Student: What is the target?

Tutor: It is a core-binding (CB) domain-containing protein from Hyphomicrobiaceae, possibly just one domain of it. Its site is mostly helical and rich in charged side chains, with a few hydrophobic ones among them.

Student: The target sequence is: MRKFNAENERVKRGYIDFLRHADGKSEATIDKCAAALNRFEESTGFKPFKNFYIEQAKRFKLKLERSRNPNSGEPLSVATRGATRRLVKVFFKWLAFRPGCRSKIHPADAEYFNLTAKDKAVAHAL

The starting binder is an antibody Fv: VH: EVKLEESGGGLVQPGGSMKLSCAASGFTFSNYPMDWVRQSPEKGLEWVAEIFPKVSNYAIHYAESVKGRFTVSRDDSKSSVYLQMNSLRAEDTGIYYCSGSANSYWGQGTLVTVSA VL: QVVLTQSPGIMSASPGEKVTITCSASSSVDDYYWFQQKPGTSPKLWIYSYDNLASGVPARFRGSGSGTSYSLTISRMEAEDAATYYCQQNYYDPITFGGGTKLEIK

In silico complex, binder last:
Amino acid sequence: MRKFNAENERVKRGYIDFLRHADGKSEATIDKCAAALNRFEESTGFKPFKNFYIEQAKRFKLKLERSRNPNSGEPLSVATRGATRRLVKVFFKWLAFRPGCRSKIHPADAEYFNLTAKDKAVAHAL
Amino acid sequence: EVKLEESGGGLVQPGGSMKLSCAASGFTFSNYPMDWVRQSPEKGLEWVAEIFPKVSNYAIHYAESVKGRFTVSRDDSKSSVYLQMNSLRAEDTGIYYCSGSANSYWGQGTLVTVSA
Amino acid sequence: QVVLTQSPGIMSASPGEKVTITCSASSSVDDYYWFQQKPGTSPKLWIYSYDNLASGVPARFRGSGSGTSYSLTISRMEAEDAATYYCQQNYYDPITFGGGTKLEIK
Repeated sequence: MRKFNAENERVKRGYIDFLRHADGKSEATIDKCAAALNRFEESTGFKPFKNFYIEQAKRFKLKLERSRNPNSGEPLSVATRGATRRLVKVFFKWLAFRPGCRSKIHPADAEYFNLTAKDKAVAHAL
Repeated sequence: EVKLEESGGGLVQPGGSMKLSCAASGFTFSNYPMDWVRQSPEKGLEWVAEIFPKVSNYAIHYAESVKGRFTVSRDDSKSSVYLQMNSLRAEDTGIYYCSGSANSYWGQGTLVTVSA
Repeated sequence: QVVLTQSPGIMSASPGEKVTITCSASSSVDDYYWFQQKPGTSPKLWIYSYDNLASGVPARFRGSGSGTSYSLTISRMEAEDAATYYCQQNYYDPITFGGGTKLEIK
């Protein structure tokens, strides 16, 4: 099973550079973004970010719903799961404008990180 | 404040061995790839090795010039990355930096001198 | 691997002079970086993704270029700009750097 993707590492470097130098985010915020991207990438089996498709977001949501806080043993809070999905959503909005990714990712694709299964079914019908 | 601090450099004879360490603080070390980059007057900056996070199965890449002689490793519990250097040659002389994946994090460097 | 050739290796410029440092790649790369280094200090990221200034870099700096030819330009040289500048590509494995350009103030 793939555990590494060199192209994705270059994309993550570019996003971290953007967050730090253009968007002025704190190191704490950047760490949360890096962790969220690593978690998403693992959930796809390290597939290229630029080849994103809706089932990847669905699997990511399901994996987060099954996740537990390693310290407390409690399920991740709704807030924690939401924040993690939001960080990945913002990344994909940025990725949609990156050279080499524009033809593969539409900015609206990021919204799949917010959609319920019901909302997803409606989106497919359109 | 991000801090990277290299240590372990010094004088060594050709064919000898040396282990460099880099201690990190001020960021979540386990999330990021870590690099060793060296610098000499003759070659300038030269990338040496990269080690990836646990989620990437600690994947490792080496420069051709050091493959088979150098070994990079990391200990996430100590927020540290290491470079074991064996069969050292005069051309390995230089300042060795550790660096974060964004290359926005650089240590002060540690000098390695390989001389008879 | 991608070889980066910087030109010139060393140069001098007077205050207010326009400075151009070039970096030539052996293969076309779509992502490249510039680092500034002063004596006794570590390299600093100066320009990322070919034309974006790192935080705190003066607006007189500019990155430009495409294909195999890239440039760092200083519109008006200042004494604090005296340093060695390195280009880097991280588009193809392995990461490679240019040989550096030492920029001195007259």

How should I read the results?

Tutor: Every structure and every effect on binding here is computed rather than measured. Numbering is sequential along each chain, and binder residues are marked VH or VL. Each round is compared with the baseline, the best design so far.

Student: The first round is VH Y32H, in CDR-H1. Is it worth keeping?

Tutor: No, predicted binding declines sharply. VH Tyr32 rests against the target's Ile16 and Ala34 and hydrogen-bonds to its Asp31. Histidine is shorter and may be unable to do both jobs, though the variant has no reliable pose to confirm that.

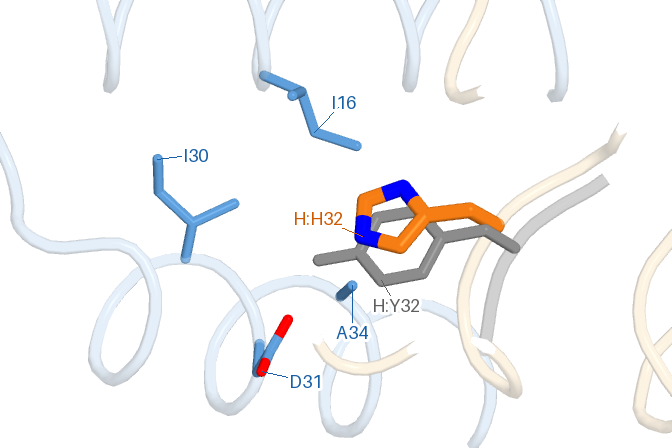
VH Y32H laid onto the baseline pose near target Ile16, Ile30, Asp31 and Ala34, with the old side chain gray, the new one orange and target residues blue. Dashes in these pictures mark polar contacts in a single prediction; the text follows the consensus of the predictions, so the two can differ.

Student: Is VL A54Q, in CDR-L2, expected to gain, keep or lose binding?

Tutor: It is likely to lose a great deal. The small VL Ala54 sits against target His21, as do VL Leu45, Tyr48 and Ser55. Glutamine may crowd that cluster, but the model cannot place this variant with confidence.

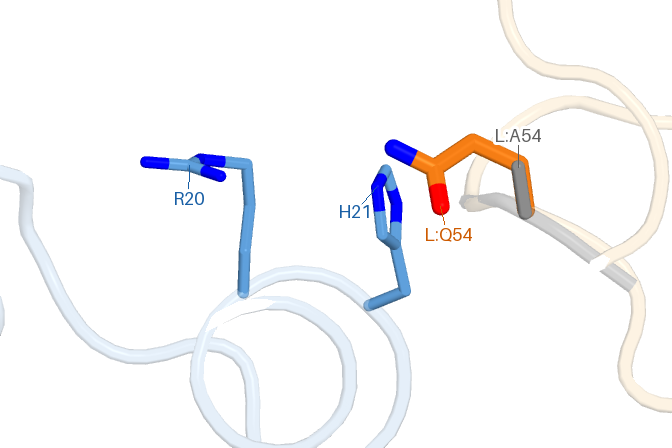
VL A54Q laid onto the baseline pose beside target Arg20 and His21.

Student: How does VL Y91F, in CDR-L3, compare with the baseline?

Tutor: It probably matches it, so tyrosine stays. The hydrogen bond to target Arg10 comes from this residue's backbone and survives removal of the hydroxyl, while the phenylalanine also leans on Arg10. VH Glu50 gains a salt bridge to target Arg13, but VL Tyr33 and Gln88 lose touch with Arg13, and VL Asp93 loses its bridge to Arg10. These shifts may cancel out.

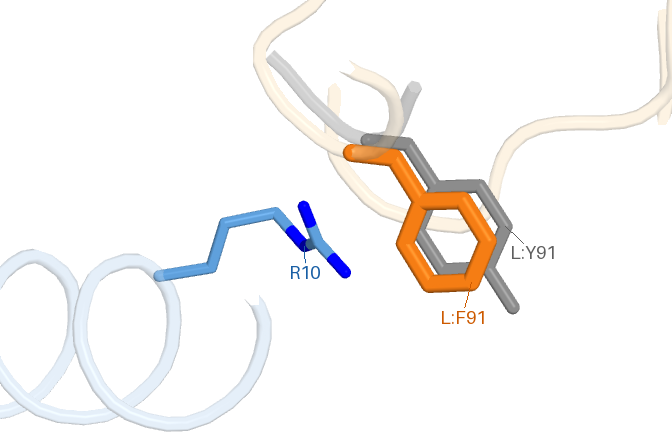
VL Y91F next to target Arg10.

Student: Does the binder do better with VH N31S, in CDR-H1?

Tutor: No, it is predicted to bind far worse. VH Asn31 hydrogen-bonds to the backbone of target Asp31, touches Ala35, and uses its own backbone to bond to Asn38. Serine may be too short to reach the helix in the same way, although no dependable pose emerges.

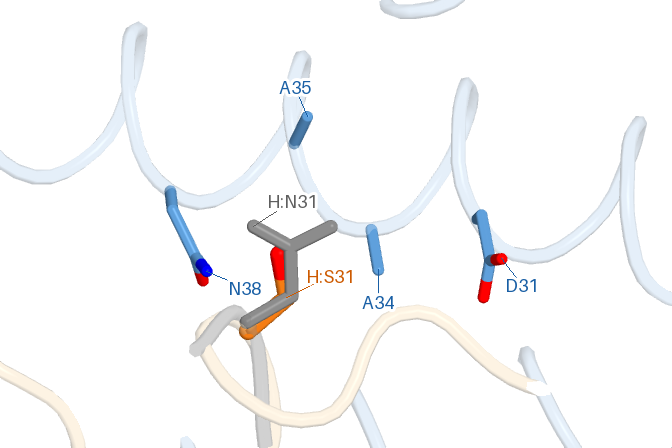
VH N31S laid onto the baseline pose by target Asp31, Ala34, Ala35 and Asn38.

Student: Would VH N103S, in CDR-H3, be worth adopting?

Tutor: Yes, predicted binding improves, and this becomes the baseline. VH Asn103 simply lies against target Arg13, whereas serine hydrogen-bonds to it. The compact hydroxyl seems better placed to accept a bond from the arginine, and the design gains despite losing the salt bridge from VL Asp93 to target Arg10.

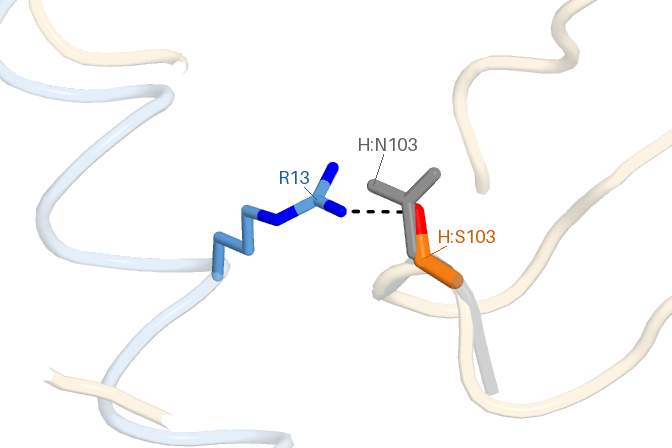
VH N103S beside target Arg13.

Student: What is expected of VH S101N, in the same loop?

Tutor: It is likely to lose binding. VH Ser101 holds target Arg20 by hydrogen bonds from both backbone and side chain. Asparagine loses these and only grazes Ile16, Arg20 and Glu27. It is polar too, so the trouble is presumably its size and geometry.

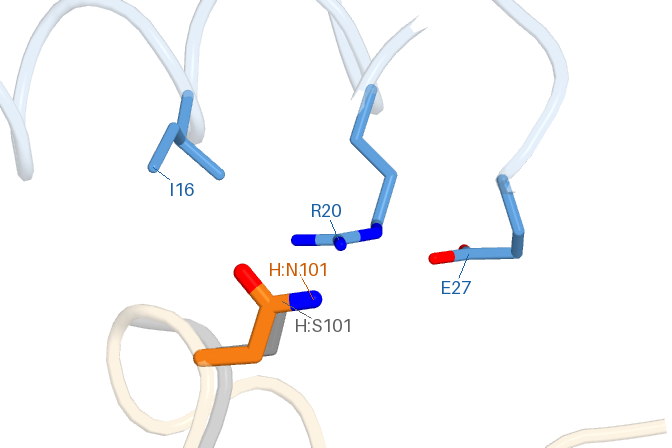
VH S101N among target Ile16, Arg20 and Glu27.

Student: Evaluate VH N31K against the baseline.

Tutor: It probably underperforms by a wide margin. A lysine might seem a natural partner for target Asp31, but it gives up the short amide with which VH Asn31 bonds to the target's backbone. The pose is too uncertain to say what replaces that contact.

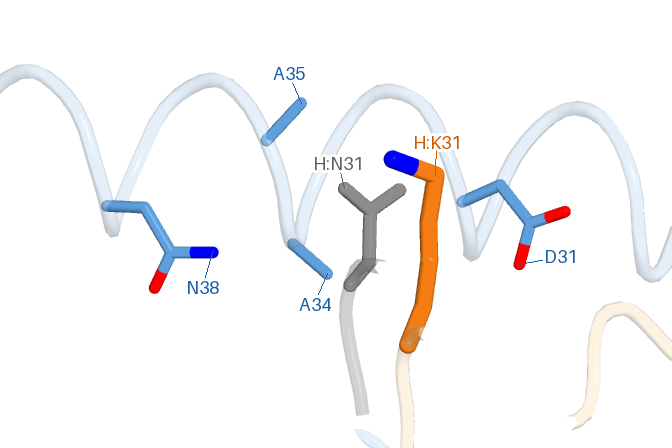
VH N31K with target Asp31, Ala34, Ala35 and Asn38.

Student: Is binding better with VH F52Y, in CDR-H2?

Tutor: No, it is modelled as about the same, and phenylalanine stays. Either ring lies against target Phe4 and Glu9. The added hydroxyl finds no hydrogen-bond partner on the target, which suggests that the shared ring does the work.

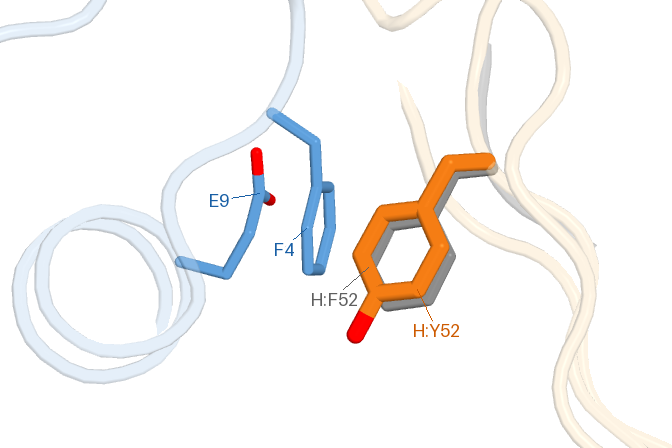
VH F52Y against target Phe4 and Glu9.

Student: Should we keep VH A102L, in CDR-H3?

Tutor: No, computed binding declines. VH Ala102 nestles against target Ile16. A larger hydrophobic group might be expected to extend that contact, yet leucine loses it and just brushes Arg13. The space probably suits a methyl group better than a branched chain.

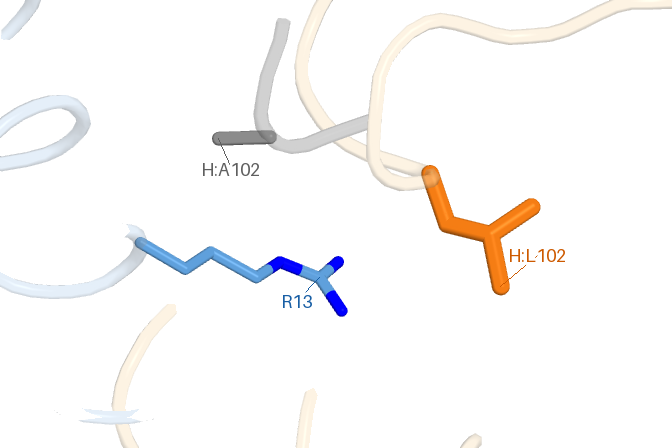
VH A102L near target Arg13, with the old binder laid onto the new pose.

Student: Would VH Y32I gain, keep or lose binding?

Tutor: It is likely to lose heavily. Isoleucine is hydrophobic, which in principle suits target Ile16 and Ala34, but it lacks the flat ring of VH Tyr32 and has no hydroxyl for target Asp31. Hydrophobicity alone appears insufficient here.

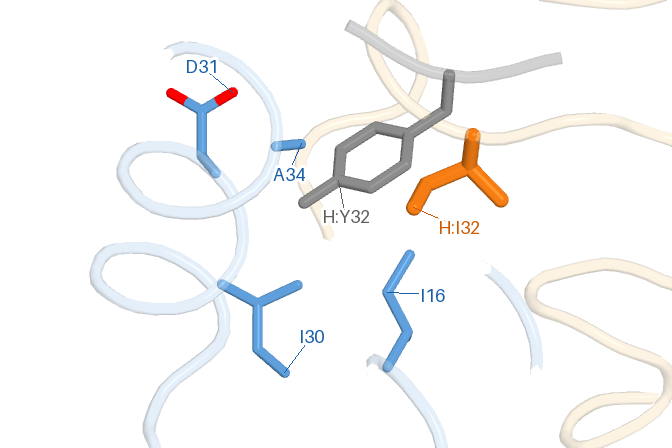
VH Y32I with target Ile16, Ile30, Asp31 and Ala34.

Student: How does VH N31R measure up?

Tutor: It probably falls far below the baseline. Arginine does form a salt bridge with target Asp31 and lies along Ala34 and Ala35, but the hydrogen bonds of VH Asn31 to the Asp31 backbone and to Asn38 disappear. VH Thr28 also loses its backbone bond to Asp31, and new contacts elsewhere, including VH Asp35 with target Arg13, do not make up the difference. With serine and lysine also faring badly, asparagine's particular fit seems to matter more than charge.

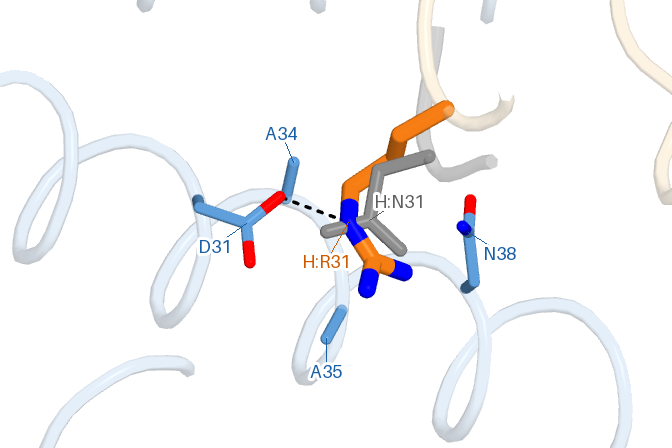
VH N31R alongside target Asp31, Ala34, Ala35 and Asn38.

Student: Does VH N57D, in CDR-H2, make a better binder?

Tutor: Yes, it is predicted to bind better, and it joins VH N103S in the baseline. Both asparagine and aspartate rest against target Lys3, so the contacts alone do not explain the gain. A negative charge near the lysine plausibly helps, with almost no change in shape, although no salt bridge appears.

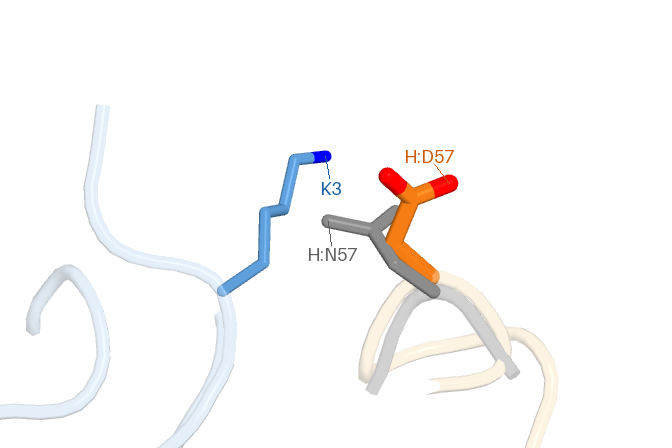
VH N57D next to target Lys3.

Student: Is VL Y33K, in CDR-L1, worth carrying forward?

Tutor: No, modelled binding drops. VL Tyr33 lies against target Arg13. Lysine trades that for a salt bridge to Asp17, and VH Ala59 slips off target Phe4. Replacing a ring with a positive charge close to an arginine may cost more than the bridge returns.

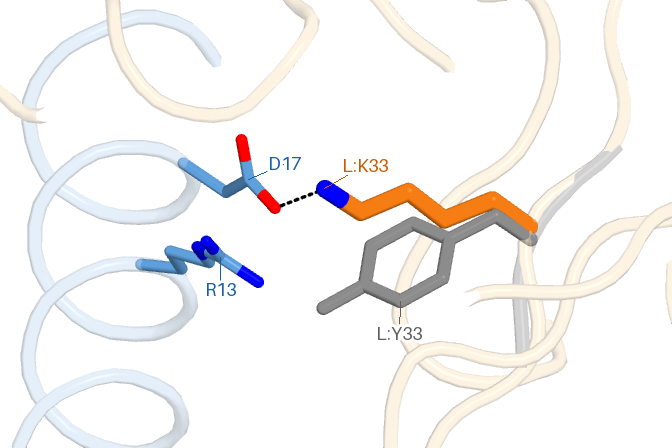
VL Y33K with target Arg13 and Asp17.

Student: Which way is binding expected to go with VH F27K, in CDR-H1?

Tutor: It is likely to gain, and the edit enters the baseline. VH Phe27 hardly reaches target Glu27 and Asp31, while lysine forms salt bridges with both. VH Tyr32 also gains a hydrogen bond to the Asp31 backbone. Together these seem to outweigh the like charge of nearby target Arg20 and the contacts lost from VH Val2 to Glu27 and from VH Thr28 to Asp31. Unlike the earlier lysines, this one replaces a residue that was doing little at the interface.

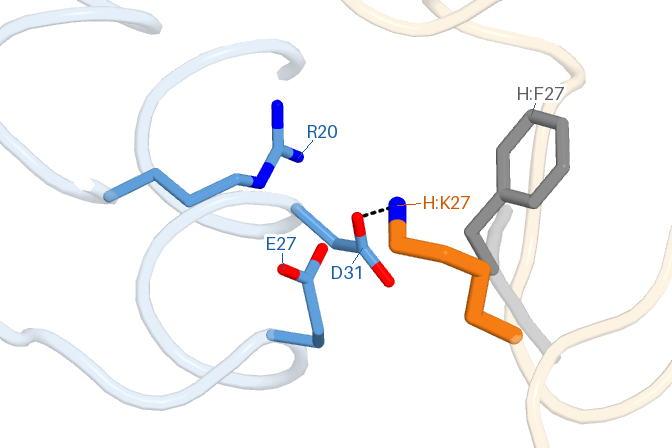
VH F27K among target Arg20, Glu27 and Asp31.

Student: How does VH Y32S compare with that baseline?

Tutor: It probably underperforms, so tyrosine stays. VH Tyr32 now contacts target Ile16, Asp31 and Ala34, and hydrogen-bonds to both the side chain and backbone of Asp31. Serine loses those bonds and only skims Ile16 and Ala34. New contacts from VH Thr28 to Asp31 and from VL Asn90 to Arg13 do not compensate. Taken with histidine and isoleucine, this suggests the position needs both a large ring and a far-reaching hydroxyl.

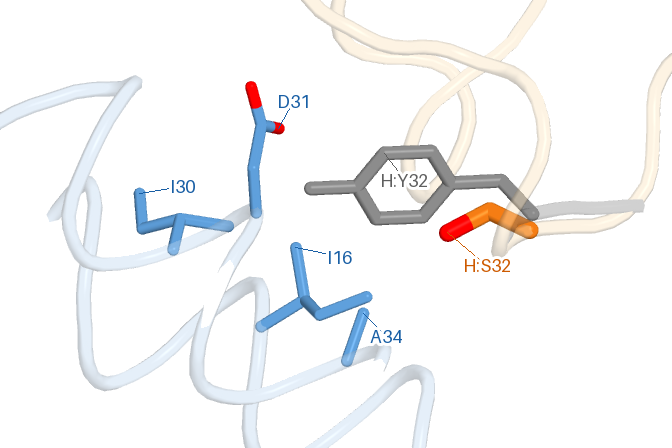
VH Y32S near target Ile16, Ile30, Asp31 and Ala34.

Student: Which design is best overall?

Tutor: The one carrying VH N103S, N57D and F27K. It is predicted to bind far better than the start, with a confidently modelled interface. Its sequence is: VH: EVKLEESGGGLVQPGGSMKLSCAASGKTFSNYPMDWVRQSPEKGLEWVAEIFPKVSDYAIHYAESVKGRFTVSRDDSKSSVYLQMNSLRAEDTGIYYCSGSASSYWGQGTLVTVSA VL: QVVLTQSPGIMSASPGEKVTITCSASSSVDDYYWFQQKPGTSPKLWIYSYDNLASGVPARFRGSGSGTSYSLTISRMEAEDAATYYCQQNYYDPITFGGGTKLEIK

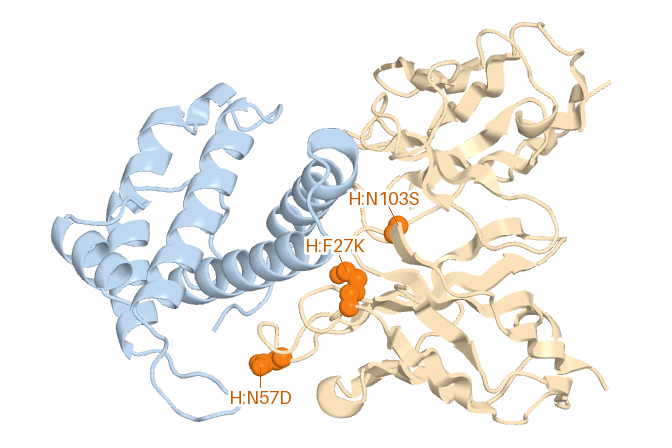
The whole final complex, with the target pale blue, the binder pale orange and side chains that differ from the start as orange spheres.

Student: So what does this target want from a binder?

Tutor: Along the target helix running through Glu27, Asp31, Ala34 and Asn38, the predictions favor lysine at VH 27 for the acidic pair, asparagine at VH 31, and tyrosine at VH 32, which also reaches Ile16. In CDR-H3 they favor small residues: serine at VH 101 for target Arg20, alanine at VH 102 for Ile16, and serine at VH 103, although its bond to Arg13 is absent from the final model, where VH Glu50 pairs with that arginine.

Elsewhere they favor aspartate at VH 57 near target Lys3, alanine at VL 54 against His21, and tyrosine over lysine at VL 33. Either phenylalanine or tyrosine serves at VH 52, against target Phe4, and at VL 91, beside Arg10. They disfavor enlarging VH Ser101, VH Ala102 or VL Ala54, replacing VH Asn31 or Tyr32, and buying a salt bridge at the expense of a side chain that already fits.